# Antibody design against a metal-binding protein from Haloferacales

Target (residues unprefixed): MKKTELVHLHALLVLLSERVVDQGIVDRSYFEPYAELDVTPVSFRARRDRHEEAVLLLAALLAAAVSDEYEPPPDVETIRTESDSTPSSHSSAPSS

Starting Fv (heavy H: and light L:, each numbered sequentially): VH: QVQLQQSGPRLVRPSQTLSLTCAISGDSISKTFQEWSWIRQSPSRGLEWLGRTITFLFSKNEYAVSVKSRITVNPDTSRNQFTLQLNSVTPEDTALYYCARVTLLENGRLEFYWGQGTLVTVSS VL: QSALTQPASVSGSPGQSITISCTGTSSDGEDDQVVTWYQQHPDKAPKVLLYYVDYRESGVSSRFSGSKSGNTASLTISGLQAEDQADYHCSSYDERVGDVFGGGTKLTVL

Backbone model:
Amino acid sequence: MKKTELVHLHALLVLLSERVVDQGIVDRSYFEPYAELDVTPVSFRARRDRHEEAVLLLAALLAAAVSDEYEPPPDVETIRTESDSTPSSHSSAPSS
Amino acid sequence: QVQLQQSGPRLVRPSQTLSLTCAISGDSISKTFQEWSWIRQSPSRGLEWLGRTITFLFSKNEYAVSVKSRITVNPDTSRNQFTLQLNSVTPEDTALYYCARVTLLENGRLEFYWGQGTLVTVSS
Amino acid sequence: QSALTQPASVSGSPGQSITISCTGTSSDGEDDQVVTWYQQHPDKAPKVLLYYVDYRESGVSSRFSGSKSGNTASLTISGLQAEDQADYHCSSYDERVGDVFGGGTKLTVL
Repeated sequence: MKKTELVHLHALLVLLSERVVDQGIVDRSYFEPYAELDVTPVSFRARRDRHEEAVLLLAALLAAAVSDEYEPPPDVETIRTESDSTPSSHSSAPSS
Repeated sequence: QVQLQQSGPRLVRPSQTLSLTCAISGDSISKTFQEWSWIRQSPSRGLEWLGRTITFLFSKNEYAVSVKSRITVNPDTSRNQFTLQLNSVTPEDTALYYCARVTLLENGRLEFYWGQGTLVTVSS
Repeated sequence: QSALTQPASVSGSPGQSITISCTGTSSDGEDDQVVTWYQQHPDKAPKVLLYYVDYRESGVSSRFSGSKSGNTASLTISGLQAEDQADYHCSSYDERVGDVFGGGTKLTVL
């Protein structure tokens, strides 16, 4: 993967994380492990492996945050979680 | 066209606080992925990074070890500005001060902006 | 602050290629260190030429190219022109001290 593609994926996951917080699925503090990495999509002096670590961490945090709260879209995720995710919302996430 | 315009005093007395402002036009300080920085340049030390801030997802400031006990940087979203305060200045803080911004483009590439520079002299 | 090591000056004639080196400290090892290159004309702010070692900033001529081998990054300017006469800086990140710059290289076009 080119560095610019990795950085773009990193930025996309941050945007998804902000959306998940804005929707009230989790509190902003849920992403403190990401903040502690001290690397962001604009960290232009950061090594590739730092951006990879951030991507993997955000992906894991996002997957955990949404697996209890939403019915998945009508693709592979819908099949995987359909038996567990009937309700439209759960209060397992912190507010705002 | 995005531009950074710097302002602030050019002469500061020892022990006082140096305050500089960097105003952005053509874009918002709170829009998109951005990192804001202050850098200074002197003949004896060359270019030195002083501090930076990130205002998306988390607000976070990082400061160079050499100044971290004396420095504060702040975004001001209401005025579309980024500010520097450096306390307890000495003549060794005499330098040309720059603000800088890096932003992330849609294709994952970066775009860089620098202010015009402000020469600050610390002298009695 | 840990400094990156650059030659103090380099010179070349119009049409030649020149290379400016930027060497990191041995404590960071050689792998994955990322370098940014800046051009600075007299009385002007630095301008980013390259980032991520070899990615050219928008509007920068393809005559400017970057590479890295071990803990040494290189800026190469091909087809040297009079307007390339300037100071050139490299920068990187050091985990012990944070953001660092090289001492700068004055390029003279003869």

Every structure and outcome here comes from computational prediction, not from an experiment.

## The heavy-chain loops

Should H:Asn107 to Gly bind worse than the starting design? No, it is predicted to bind better, and becomes the parent for further mutants. In CDR-H3, Asn only grazes the target's Thr4, and Gly grazes Thr4 and His8. Such faint contacts do not explain the gain.

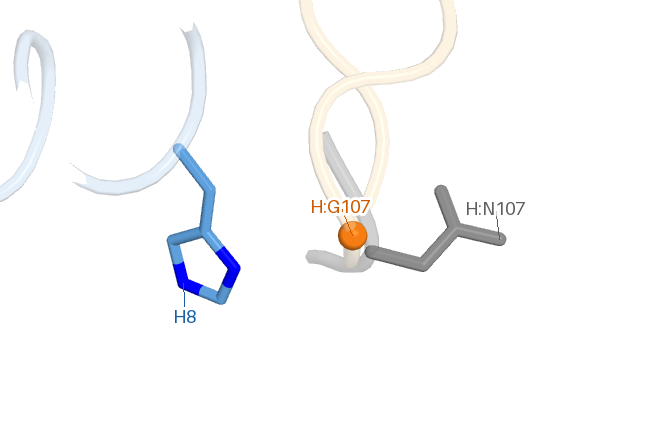
H:Asn107 to Gly near His8, with the old side chain gray, the new one orange and the target blue. Only one of the repeated predictions is pictured each time, with dashes for its possible hydrogen bonds; the text counts only contacts that most of the models share.

Do H:Phe56 to Asp, H:Leu110 to Pro and L:Gln33 to Gly improve binding, or are they a liability? They improve predicted binding, giving a new parent. H:Asp56 keeps Thr40 but releases Pro41 and Val42, which H:Leu104 takes up along with Val7. H:Pro110 eases away from Phe44, and L:Gly33 brushes Arg47. CDR-H3 may settle better, though no single substitution can take the credit.

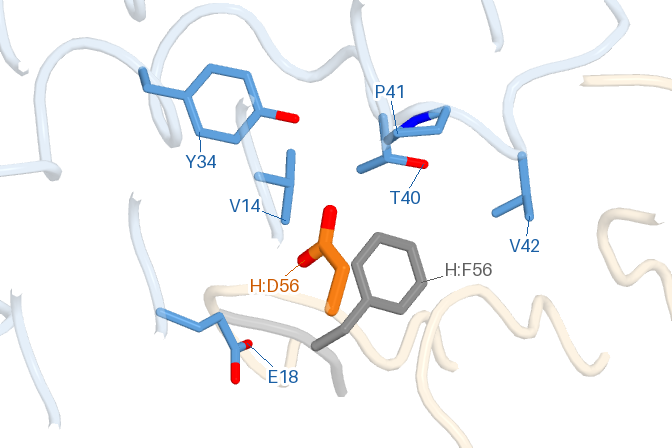
H:Phe56 to Asp, with the target's Thr40, Pro41 and Val42.

## Around the target's helices

What happens to affinity with H:Ile54 to Pro, L:Tyr52 to Lys and L:Tyr55 to Met? Predicted affinity falls, so the parent stays. H:Pro54 still meets Thr40, and L:Lys52 still meets Lys3 and Phe44, but L:Met55 loses the tyrosine's Thr4 contact and its hydrogen bond to the Lys3 backbone. That loss and the positive charge beside Lys3 are plausible costs.

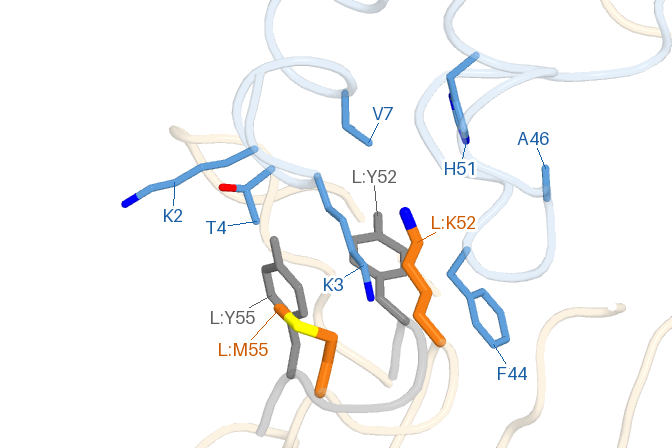
L:Tyr52 to Lys and L:Tyr55 to Met, with the target's Lys3, Thr4 and Phe44.

Would H:Phe33 to Ile, H:Leu57 to Glu and L:Thr36 to Tyr make a stronger or a weaker candidate? Weaker, the prediction suggests. H:Glu57 forms a salt bridge with Arg28, but leaves Phe31 and Tyr34 and sits near Glu18 and Asp22, which probably repel it. H:Ile33 keeps the phenylalanine's partners, and L:Tyr36 reaches Arg45 as well as Phe44.

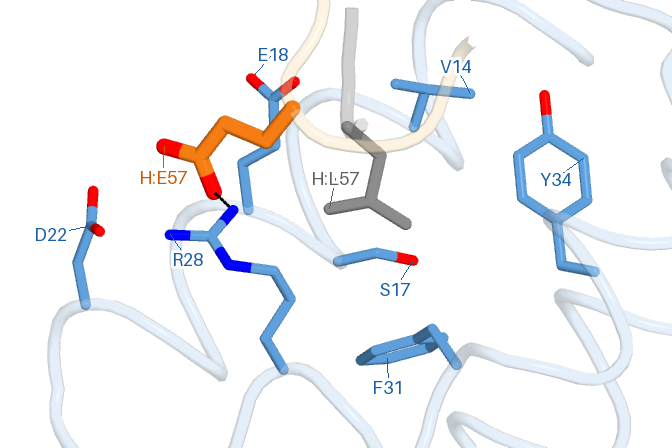
H:Leu57 to Glu, with the target's Glu18, Asp22 and Arg28.

Should a mutant with H:Glu35 to Asp and L:Tyr52 to Thr bind worse than the parent? No, it is expected to bind about the same, and is not kept. H:Asp35 stays against Val42. L:Thr52 gives up Phe44 but hydrogen-bonds to Lys3, while H:Pro110 closes on Phe44, perhaps compensating.

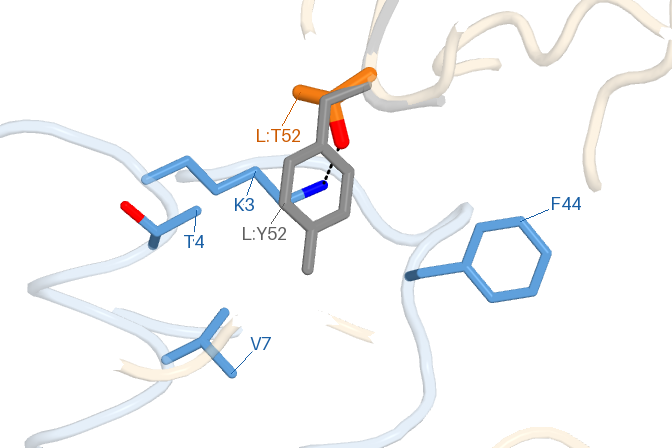
L:Tyr52 to Thr, with the target's Lys3 and Phe44.

Does H:Phe58 to Val help binding or hinder it? Neither; it is computed to be neutral, and the parent stands. The ring lies against Arg28, Phe31, Glu32 and Ala35, whereas Val reaches only Ala35. This broad CDR-H2 contact apparently contributes less than its extent suggests.

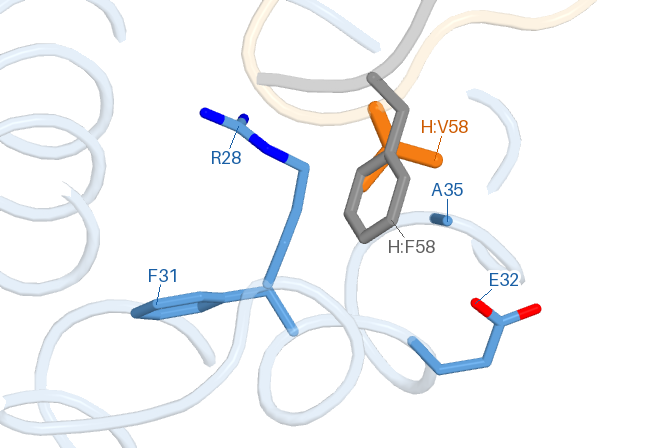
H:Phe58 to Val, with the target's Arg28, Phe31, Glu32 and Ala35.

## The hydrophobic patch at Pro41

How does affinity respond to H:Leu104 to Val, L:Asp32 to Trp and L:Ser92 to Glu? Modelled affinity falls. H:Val104 holds Pro41 and Val42 but no longer reaches Val7. L:Trp32 trades a glancing contact with Arg47 for packing against Arg48, and L:Glu92 loses the serine's faint touch on Arg45. Reduced hydrophobic coverage may contribute, but the effects cannot be separated.

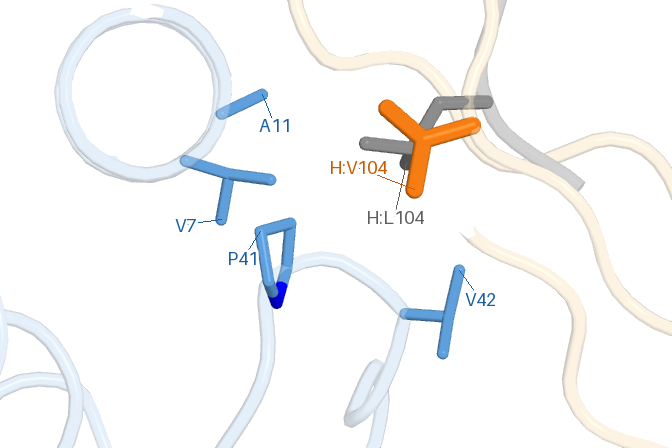
H:Leu104 to Val, with the target's Val7, Pro41 and Val42.

Would H:Phe33 to Trp give a stronger or a weaker binder? Weaker, by prediction. This CDR-H1 phenylalanine nestles among Ala11, Val14, Leu15 and Pro41, and Trp loses Val14. With nothing else substituted, the likely reason is that the larger ring fits this nonpolar patch less well.

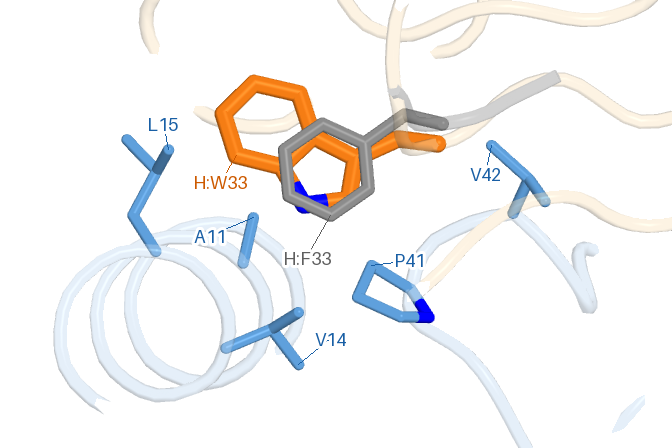
H:Phe33 to Trp, with the target's Ala11, Val14, Leu15 and Pro41.

Should combining H:Phe33 to Tyr, H:Phe58 to His and L:Tyr55 to Phe weaken binding? Yes, predicted binding is far worse than the parent's. The antibody shifts on the target: H:Tyr33 leaves Ala11 and Leu15, H:His58 has no stable partner, and L:Phe55 lacks the hydrogen bond to the Lys3 backbone. Since Val is tolerated at H:58, suspicion falls more on the hydroxyl added at H:33 and the one removed at L:55.

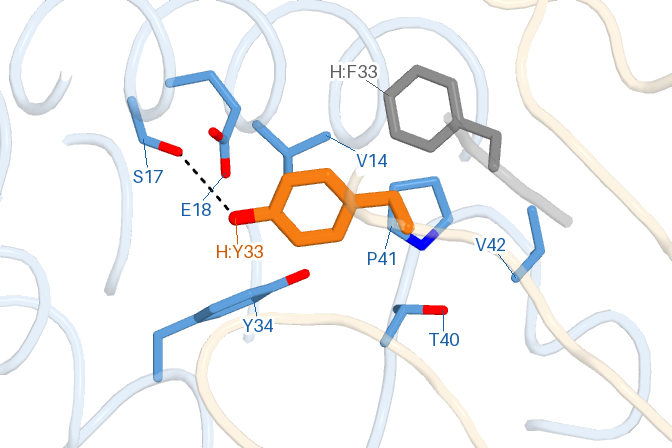
H:Phe33 to Tyr, with the target's Val14, Thr40 and Pro41.

## The edges of the interface

Is H:Leu57 to Ile an improvement or a liability? Neither; predicted binding is similar, and Leu stays. Ile keeps Glu18 and the backbone hydrogen bond to Arg28 but loses Ser17, Phe31 and Tyr34. Its neighbour H:Phe58 moves onto Val14, Ser17 and Glu18, possibly making up the difference.

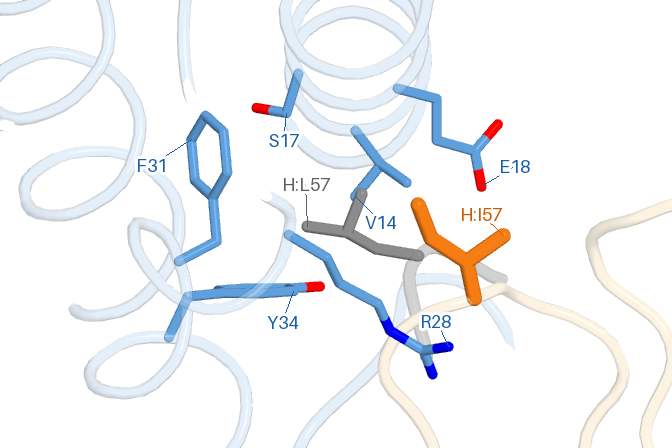
H:Leu57 to Ile, with the target's Glu18, Arg28, Phe31 and Tyr34.

What happens to affinity when L:Glu30 to Asp is introduced? Computed affinity holds steady, and the parent is retained. Neither side chain makes lasting contact with the target, so shortening this CDR-L1 residue probably disturbs little.

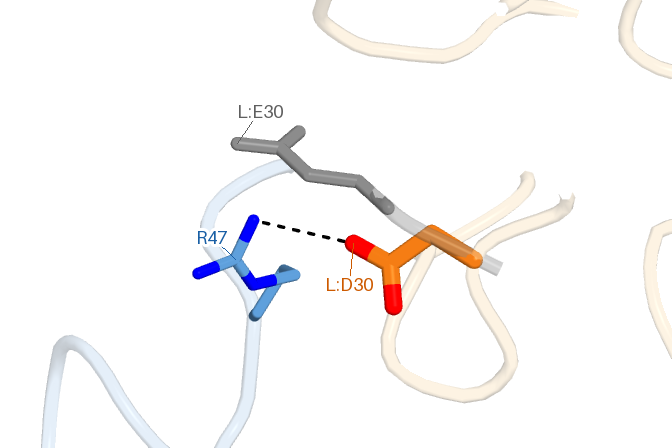
L:Glu30 to Asp, with the target's Arg47.

Would H:Gly107 to Asp be a stronger or a weaker candidate? Neither; it is predicted to be equivalent, and Gly stays. Both skim Thr4 and His8, and in the mutant the H:Glu106 backbone bonds to His8. Because Asp is about as large as Asn, small size alone is unlikely to explain glycine's earlier advantage.

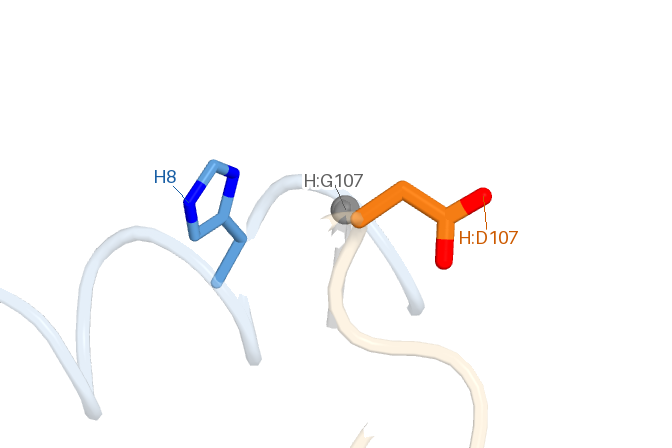
H:Gly107 to Asp, with the target's His8.

Should H:Leu57 to Asn, H:Gly108 to Asp and H:Phe112 to Met together bind worse than the parent? Yes, far worse in the prediction. H:Asn57 keeps the backbone bond to Arg28 but abandons Ser17, Glu18, Phe31 and Tyr34. H:Asp108 presses against His8, and H:Met112 replaces the ring against Phe44. Lost hydrophobic or aromatic packing could matter, as could lost glycine flexibility.

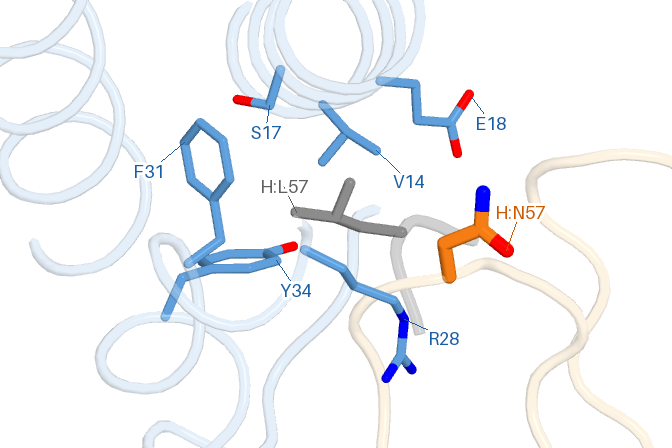
H:Leu57 to Asn, with the target's Glu18, Arg28, Phe31 and Tyr34.

## The target loop from Thr40 to Arg47

Do H:Ile54 to Gln and H:Ser59 to Trp improve binding, or are they a liability? They improve modelled binding, and this mutant becomes the parent. Where Ile simply rests against Thr40, Gln hydrogen-bonds to Thr40 and Ser43 and also touches Val42. An amide suits these hydroxyl-bearing residues and may explain the gain. H:59 has no settled contact before or after, but an indirect effect of Trp remains possible.

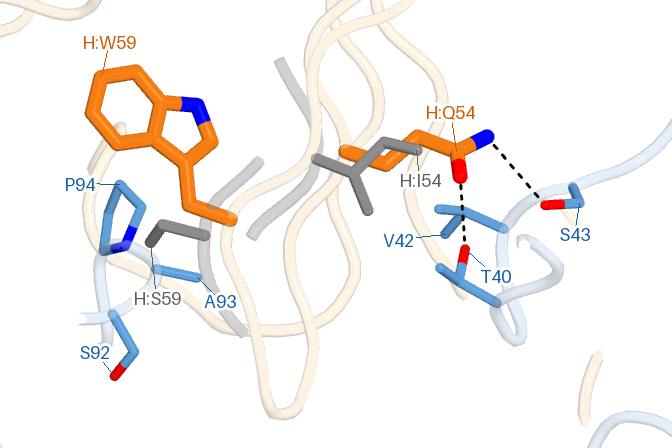
H:Ile54 to Gln and H:Ser59 to Trp, with the target's Thr40, Val42 and Ser43.

What becomes of affinity with H:Lys60 to Asn, L:Tyr52 to Arg and L:Ser91 to Thr? Predicted affinity falls sharply. H:Asn60 loses the hydrogen bond to the Ala35 backbone, and L:Thr91 the one to Arg45. L:Arg52 leaves Phe44 and puts positive charge by Lys3, whose backbone bond to L:Tyr55 also disappears. Broken bonds and repulsion probably add up.

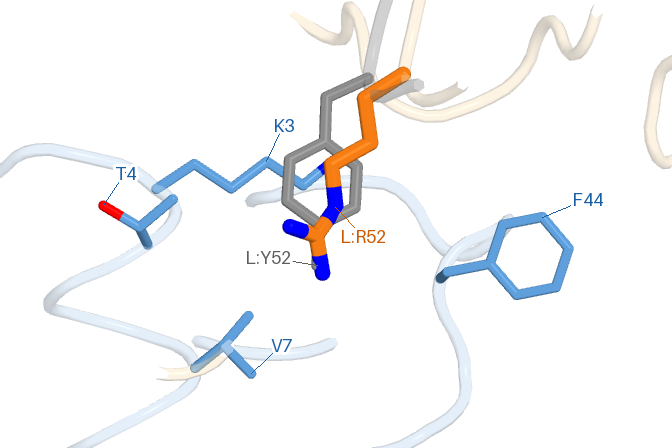
L:Tyr52 to Arg, with the target's Lys3 and Phe44.

## The whole interface

The best design carries H:Ile54 to Gln, H:Phe56 to Asp, H:Ser59 to Trp, H:Asn107 to Gly, H:Leu110 to Pro and L:Gln33 to Gly. It is predicted to bind far better than the starting design, with moderate confidence in the modelled interface.

Final sequence: VH: QVQLQQSGPRLVRPSQTLSLTCAISGDSISKTFQEWSWIRQSPSRGLEWLGRTQTDLFWKNEYAVSVKSRITVNPDTSRNQFTLQLNSVTPEDTALYYCARVTLLEGGRPEFYWGQGTLVTVSS VL: QSALTQPASVSGSPGQSITISCTGTSSDGEDDGVVTWYQQHPDKAPKVLLYYVDYRESGVSSRFSGSKSGNTASLTISGLQAEDQADYHCSSYDERVGDVFGGGTKLTVL

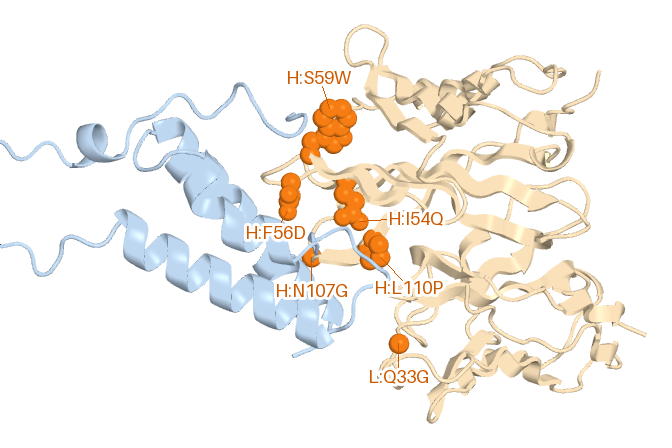
The final complex, with the target pale blue, the binder pale orange and side chains that differ from the start as orange spheres.

The predictions favor fitted hydrophobic side chains around Pro41: most clearly Phe at H:33, and probably Leu at H:104. In CDR-H2 they favor Leu or Ile at H:57 and appear to reward hydrogen bonding from H:Gln54 and H:Lys60, while H:58 accepts Phe or Val. The best design also covers Phe44 with H:Val102, H:Phe112 and L:Tyr52, holds the Lys3 backbone with L:Tyr55, and meets Arg45 and Arg47 with the carboxylates of L:Asp99 and L:Asp32. L:Tyr38 and L:Ser91 add hydrogen bonds to Arg45.

The predictions disfavor Trp at H:33. Less certainly, since the evidence comes from combined substitutions, they argue against Tyr at H:33, Glu or Asn at H:57, positive charge at L:52, and removing the hydroxyl at L:55.